# Interface mutations in a nanobody designed against a cupin

The target was a cupin from the Terrabacteria group.

Target sequence: MNMLPASLVEIGASFAQTYQPVLDFHGWKVAMLRHFDVVAPETFYRVERHWNTNEVFILSAGQADLIICEGDAKPTTAHVFPMQLNVAYNIQQSVWHHVVMSPDAHIILFERSETSLETTDYAELPADVVTRIKAQFTVKLSVG

Starting nanobody, numbered sequentially along the chain: EVQLVESGGGLVQAGGSLRLSCVASGITGGLKWMAWYRQPPGNERDWVATILGDKPYYADSVKGRFTVSRDNAKNTLYLQMNSLEPEDTATYYCWDKDRDIWGQGTLVTVSS

Predicted complex (target, then binder):
Amino acid sequence: MNMLPASLVEIGASFAQTYQPVLDFHGWKVAMLRHFDVVAPETFYRVERHWNTNEVFILSAGQADLIICEGDAKPTTAHVFPMQLNVAYNIQQSVWHHVVMSPDAHIILFERSETSLETTDYAELPADVVTRIKAQFTVKLSVG
Amino acid sequence: EVQLVESGGGLVQAGGSLRLSCVASGITGGLKWMAWYRQPPGNERDWVATILGDKPYYADSVKGRFTVSRDNAKNTLYLQMNSLEPEDTATYYCWDKDRDIWGQGTLVTVSS
């Protein structure tokens, strides 16, 4: 089987247990997101938002729950939404969110190339809110 | 201000054990979320183990073989690695999630 020239088709892939950008084009990056500590259901305690980008998530394998919070300066009402396979979720910029994933889950992610920690806010949620959100997860907690 | 320094890496035969340390300096607050990651030669960085508060979490590939722990009095994170296999060969990094600070890494080579 002949190799495709990179000048014609750039190929990106990752199987690492992490967030891994694999392609960057026209101001957008495509990343592979697999289960690691940040997206484990057990470690959930805060949400994030990005000021300069939407994030598109497409679940391609396994299970994931999307957490979306209303509010501006701080998150308020939380929604937990089980993701469906091969559906695109376009999270709007500045929206408080998080995702939790099963160990076998894979999300294809799109965001602006210049996204950084300086354009990202985090908000810790109250313990009782975290407990109520976790109770709604469809992704199973792993045996610890 | 905050710095993480890993140590304890080296060459070990398959089936052997190593203990890695990560010393945090310049701490003005607590350490809550600390983790070990590893980067095999020529590959991307993979998650290994996390300690959040006192609760440990492990990647499937290391469960039962590796143990993460911490000594809060010394601001030190440990990784005890038992039953090492050649695929465990990697540079091991310590991570403070809340400050998003990485150490410089310590190389572990597992020979067959």

All structures and mutational effects were obtained by computation, and none was measured experimentally.

## 1. L52Y and W95M

The predicted affinity conferred by L52Y and W95M trailed far behind that of the starting design, the initial running best. Binder L52 in CDR2 had rested against target T43, and W95 in CDR3 against target V38. The variant could not be placed reliably on the target, so neither mutation could be singled out, and both were discarded.

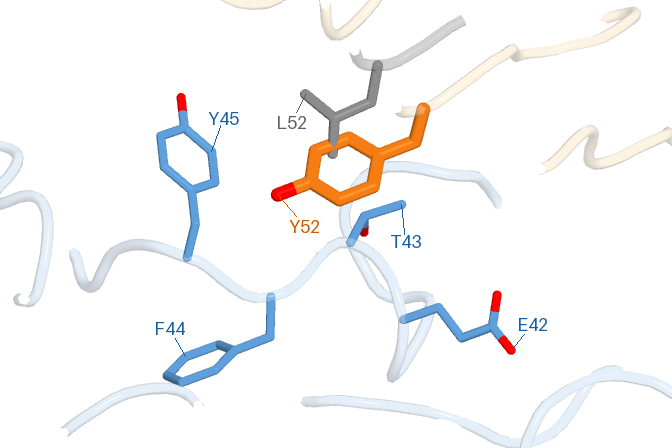
L52Y beside target E42, T43, F44 and Y45, with the old side chain in gray, the new one in orange and target residues in blue. Only one of the repeated predictions is pictured each time, with dashes for its possible hydrogen bonds; a bond that most other predictions lack is treated as absent in the text.

## 2. W33R and D100E

Much weaker binding was computed for W33R with D100E. In CDR1, W33 had hydrogen-bonded to target D37 and lain against D37, V38, T43 and Y45, while D100 in CDR3 had touched target L117. No dependable complex emerged. Arginine may have been a poor substitute for a broad aromatic face, although its effect was not isolated. The starting design was retained.

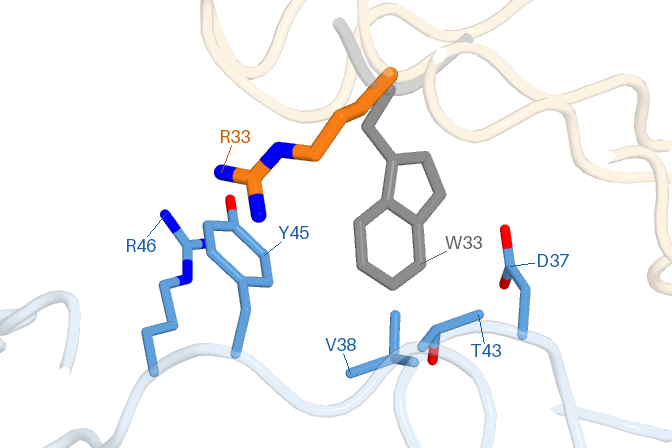
W33R overlaid on the earlier pose, with target D37, V38, T43, Y45 and R46.

## 3. Y57R and D100G

Y57R and D100G likely made the nanobody a far looser binder than the running best. Y57 in CDR2 had packed against target E42 and T43, and D100 against target L117. The variant's binding mode was uncertain, leaving no evidence that arginine paired with the acidic E42. Neither mutation was kept.

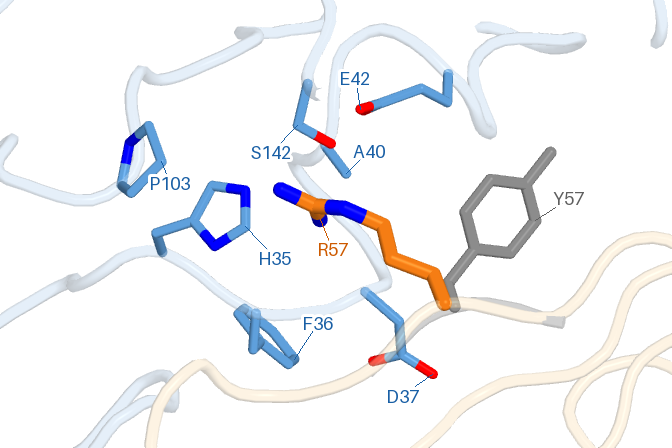
Y57R overlaid on the earlier pose, with target residues including H35, F36, D37, A40 and E42.

## 4. A35D and A59F

A35D in CDR1 and A59F in CDR2 weakened predicted binding and were rejected. Binder A35 had only grazed target D37, and A59 had made no persistent target contact. The new side chains could not be located at the interface with confidence. Repulsion between the introduced aspartate and D37 was plausible, but the bulk of phenylalanine could also have contributed.

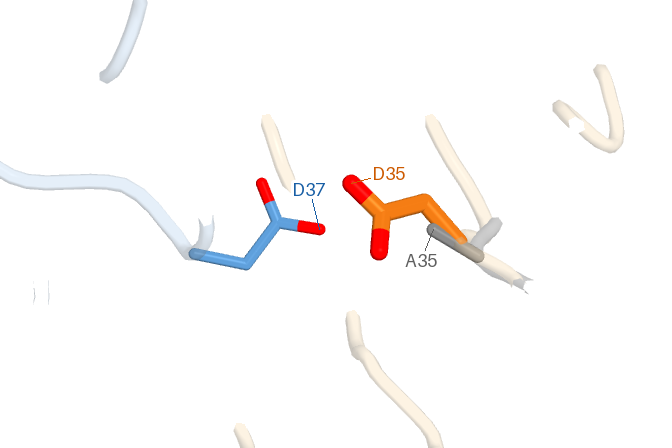
A35D overlaid on the earlier pose, with target D37.

## 5. T50V and D100E

Once T50V and D100E were in the sequence, modelled affinity was much lower. T50 in CDR2 had both touched and hydrogen-bonded to target D37, while D100 had met target L117. Valine resembles threonine in size but lacks its hydroxyl, suggesting that D37 lost a useful partner. With two mutations and no reliable pose, this remained an inference. The running best was unchanged.

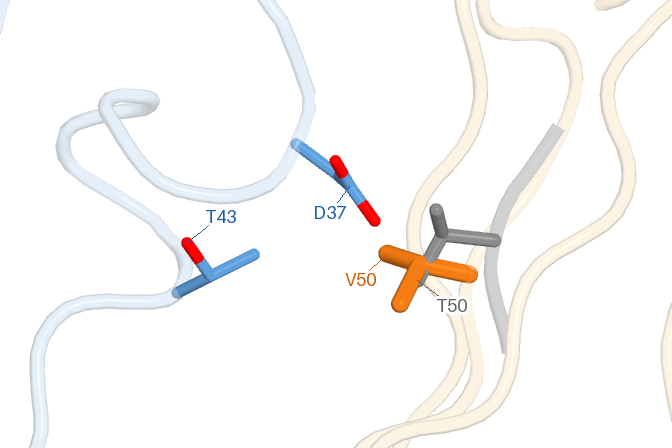
T50V with target D37 and T43.

## 6. L52F and W95A

For predicted binding to the target, L52F with W95A was highly beneficial. F52 preserved leucine's contact with target T43 and also reached Y45, whereas A95 gave up tryptophan's contact with target V38. Elsewhere, binder K32 lost its salt bridge to target E124, W33 its packing against target T43, and E44 its hydrogen bond to target S14.

Aromatic packing against Y45 may have outweighed these losses, or removing the bulky tryptophan may have let the surfaces settle together differently. The two effects were not separated, and both mutations entered the running best.

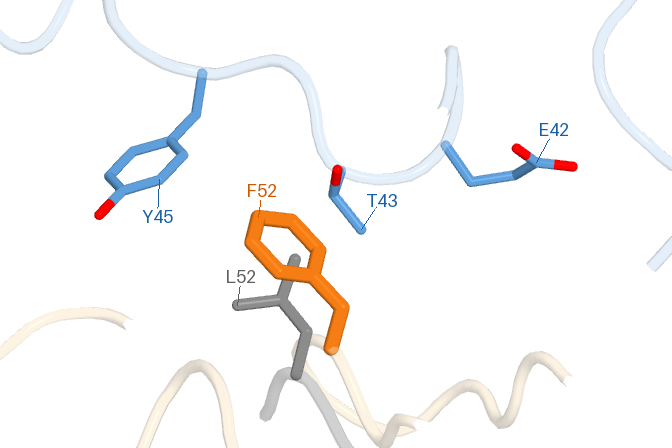
L52F with target E42, T43 and Y45.

## 7. Y57K

The computed affinity conferred by Y57K fell far below that of the new running best, in which Y57 lay against target E42. Although lysine might have been expected to complement that glutamate, no credible complex was obtained. The site appeared to value packing over an opposite charge, and the mutation was dropped.

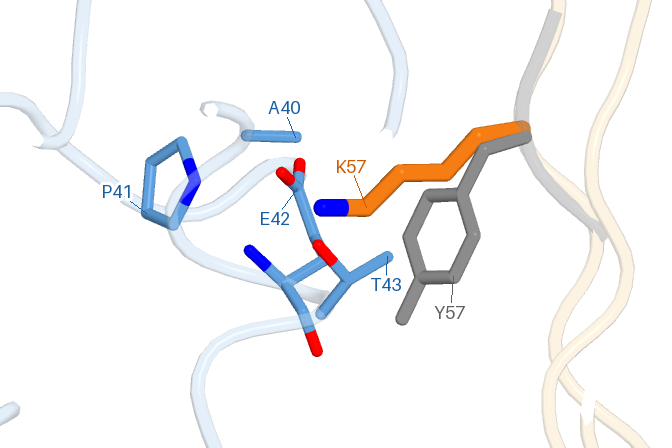
Y57K overlaid on the earlier pose, with target A40, P41, E42 and T43.

## 8. K97Y and D98M

The calculation for K97Y with D98M gave much weaker binding. In CDR3, K97 had only brushed target F36, D37, V38 and R46. D98 had formed a hydrogen bond to target Y45 and a salt bridge with R46, despite lying near the like-charged E124. Methionine could not reproduce that carboxylate chemistry, a possible cause of the decline, but the pose was unresolved and K97Y may have contributed. Both were discarded.

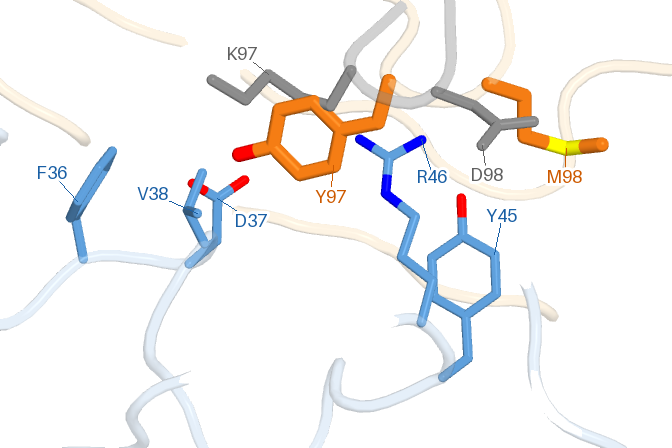
K97Y and D98M overlaid on the earlier pose, with target F36, D37, V38, Y45 and R46.

## 9. K32P

K32P was predicted to make the nanobody a looser binder than the running best. K32 in CDR1 had leaned against target Y45, whereas proline made no lasting contact with the target. Its short ring probably lacked the reach of lysine and may also have constrained the loop. Lysine was retained.

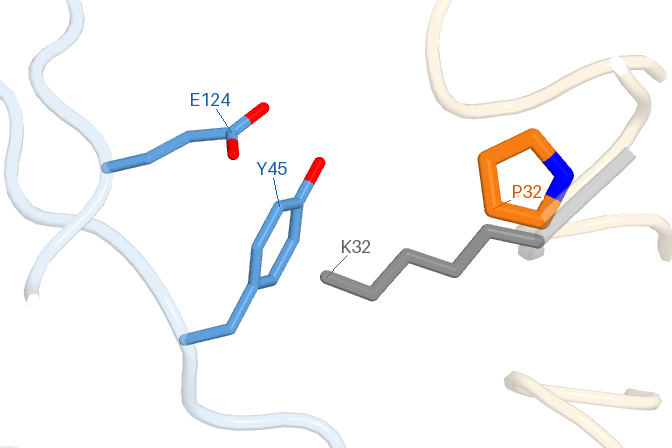
K32P with target Y45 and E124.

## 10. Y57R

The CDR2 mutation Y57R, introduced alone, greatly weakened modelled binding and was rejected. Tyrosine had contacted target E42, but the arginine variant had no well-defined placement. Unlike trial 3, this comparison isolated the mutation. Together with Y57K, it suggested that long, flexible cations were unsuitable here, even beside an acidic target residue.

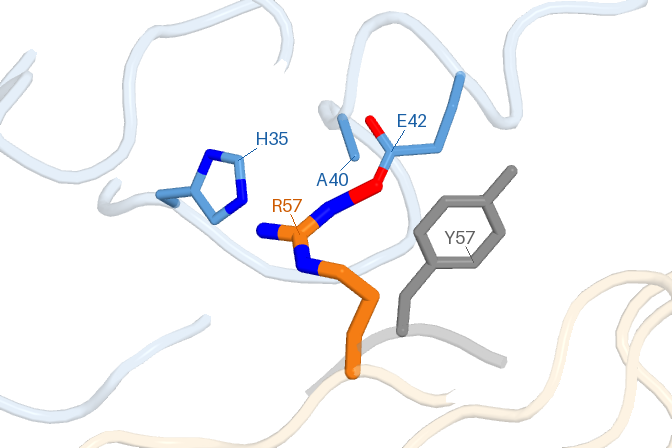
Y57R with target H35, A40 and E42.

## 11. F52E and D100E

With F52E and D100E in the sequence, expected affinity was far lower. F52 had covered target T43 and Y45, while D100 had made only marginal contact with target L117. The new contacts could not be established. A carboxylate in place of the phenyl ring would plausibly sacrifice packing and be costly to shield from water, though D100E could have shared responsibility. Neither mutation was carried forward.

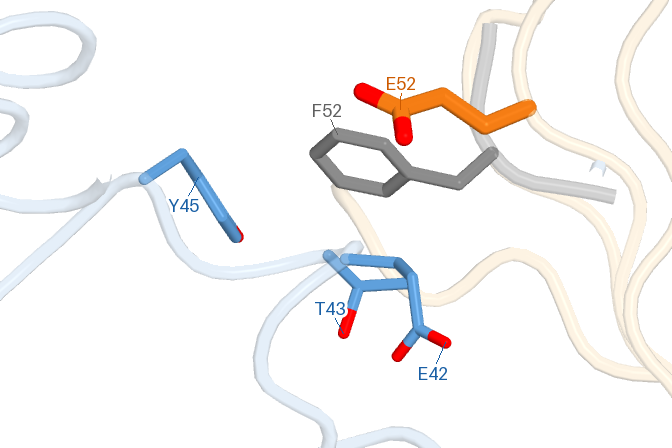
F52E with target E42, T43 and Y45.

## 12. T50N

For computed binding, T50N was severely detrimental. Threonine had packed against target D37 and hydrogen-bonded to it, and the asparagine variant yielded no trustworthy pose. Because asparagine can also donate hydrogen bonds, polarity alone seemed insufficient. Considered alongside the T50V variant, the result suggested a need for both the compact shape and the hydroxyl of threonine, which was kept.

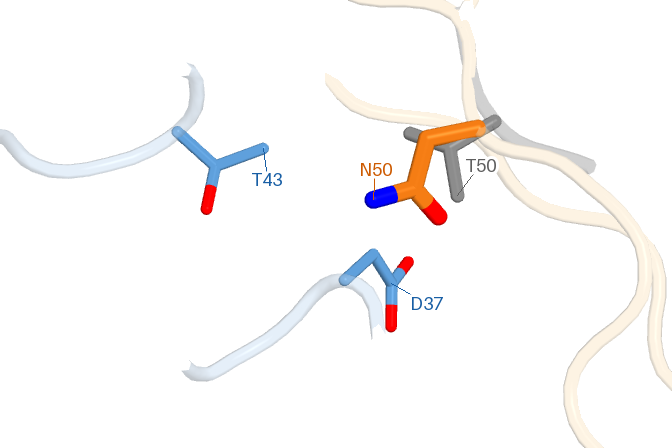
T50N overlaid on the earlier pose, with target D37 and T43.

## 13. W33Y and D98G

The affinity predicted for W33Y with D98G trailed that of the running best by a wide margin. Y33 still packed against target D37 and Y45, but lacked tryptophan's hydrogen bond to D37 and its contact with V38. G98 only skimmed target Y45 and R46, without aspartate's hydrogen bond or salt bridge. As in trial 8, removal of D98 accompanied a large decline, although a second mutation again prevented firm attribution. The pair was discarded.

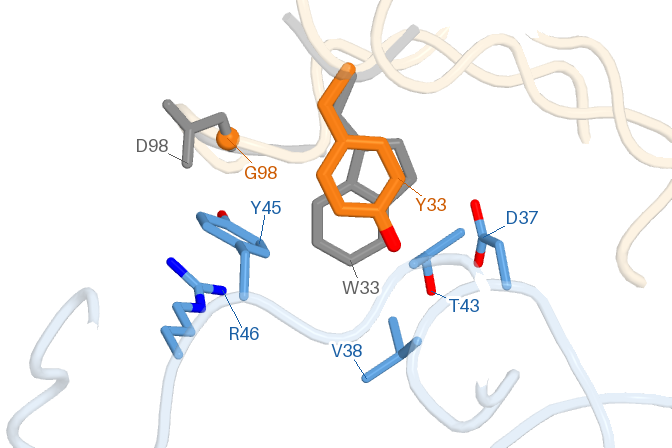
W33Y and D98G with target D37, V38, T43, Y45 and R46.

## 14. F52N and Y57F

Far weaker binding was computed for F52N with Y57F. Binder F52 had lain against target T43 and Y45, and Y57 against target E42. The variant's orientation remained uncertain. Y57F removed only a hydroxyl, whereas F52N exchanged a nonpolar ring for a small amide and seemed the likelier cause on chemical grounds. The running best stood.

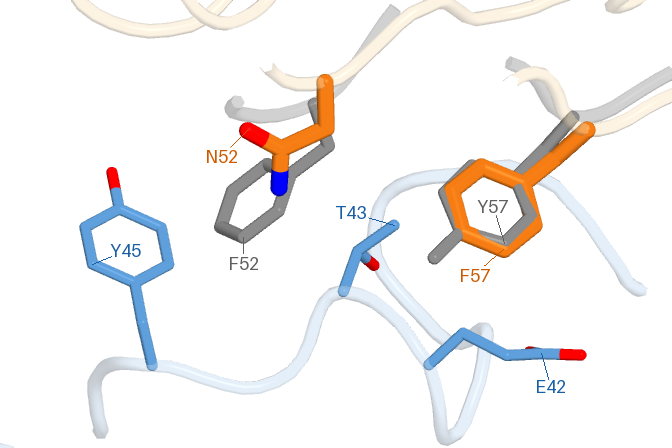
Y57F and F52N with target E42, T43 and Y45.

## 15. W33F and D100L

W33F and D100L likely made the nanobody a tighter binder, according to the prediction. F33 kept the packing against target D37 and Y45 and added T43, while losing the V38 contact and the hydrogen bond to D37. That bond was therefore apparently dispensable in this setting. Where D100 had scarcely reached target L117, L100 packed against both L117 and Y122, consistent with a hydrophobic patch better suited to leucine than to an acid.

Elsewhere, binder K32 regained its salt bridge with target E124, Y57 again touched target T43, and K97 packed against target D37. Neither mutation could be credited alone, and both joined the running best.

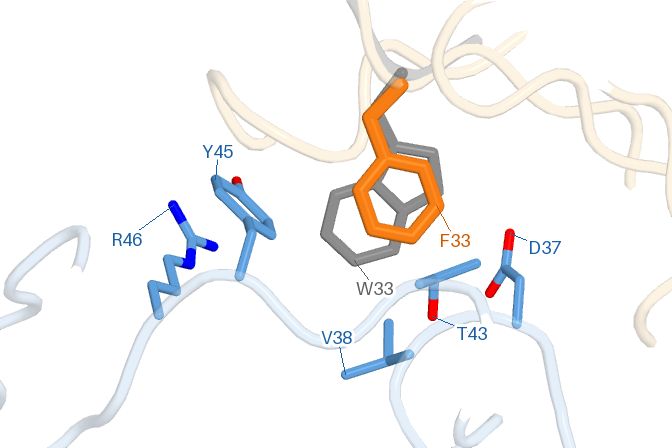
W33F with target D37, V38, T43, Y45 and R46.

## 16. Y57L

The CDR2 mutation Y57L strengthened predicted binding and was carried forward. Leucine packed against target E42 and T43, as tyrosine had, so the local contacts did not explain the gain. Binder framework residue W47, however, acquired a contact with target H35. A smaller nonpolar side chain may have preserved the packing while allowing the neighbouring framework to fit more closely.

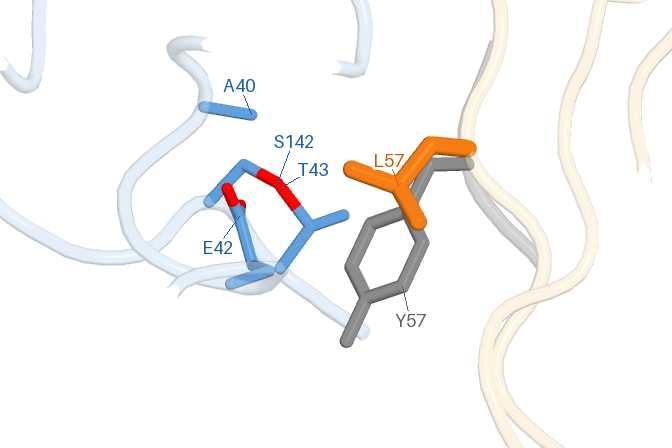
Y57L with target A40, E42, T43 and S142.

## Final design and preferences of the target

The overall best design came from trial 16 and carried W33F, L52F, Y57L, W95A and D100L. Its interface was modelled with confidence, and its predicted binding was far better than that of the starting nanobody.

Final sequence: EVQLVESGGGLVQAGGSLRLSCVASGITGGLKFMAWYRQPPGNERDWVATIFGDKPLYADSVKGRFTVSRDNAKNTLYLQMNSLEPEDTATYYCADKDRLIWGQGTLVTVSS

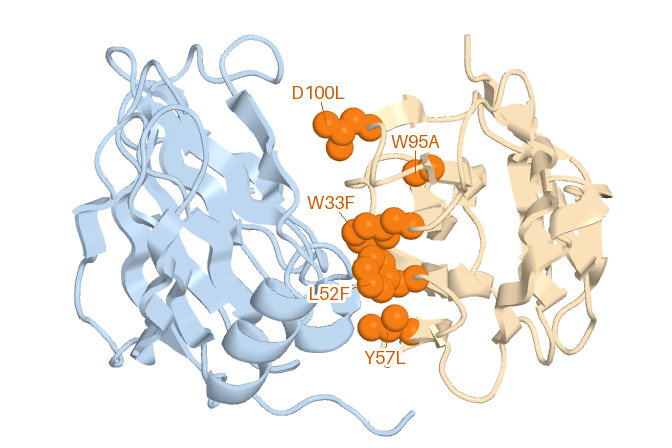
The whole final complex, with the target in pale blue, the binder in pale orange and the side chains that differ from the start as orange spheres.

The predictions favored a binder that surrounded target D37 with hydrogen-bond donors and aromatic rings. Binder T50 and framework Y37 supplied the hydrogen bonds, while F33 and W47 packed against it. The framework extended the interface, with E44 hydrogen-bonded to target S14, and D46 and W47 to the backbone of target Q17. These framework positions were never mutated, so their tolerance of other residues was unknown.

Around this polar center, the predictions favored nonpolar packing: phenylalanines at binder positions 33 and 52 against target T43 and Y45, leucine at 57 against target E42 and T43, and leucine at 100 against target L117 and Y122. Alanine sufficed at position 95 alongside F52. Of these mutations, only Y57L was assessed alone. The favored design also retained charges with definite partners, pairing binder K32 with target E124 and binder D98 with target R46.

The predictions most directly disfavored lysine or arginine at binder position 57, asparagine at 50 and proline at 32. Evidence from paired mutations also argued, less conclusively, against arginine at 33, an acid at 35, valine at 50, polar replacements at 52, glutamate at 100 and removal of the aspartate at 98.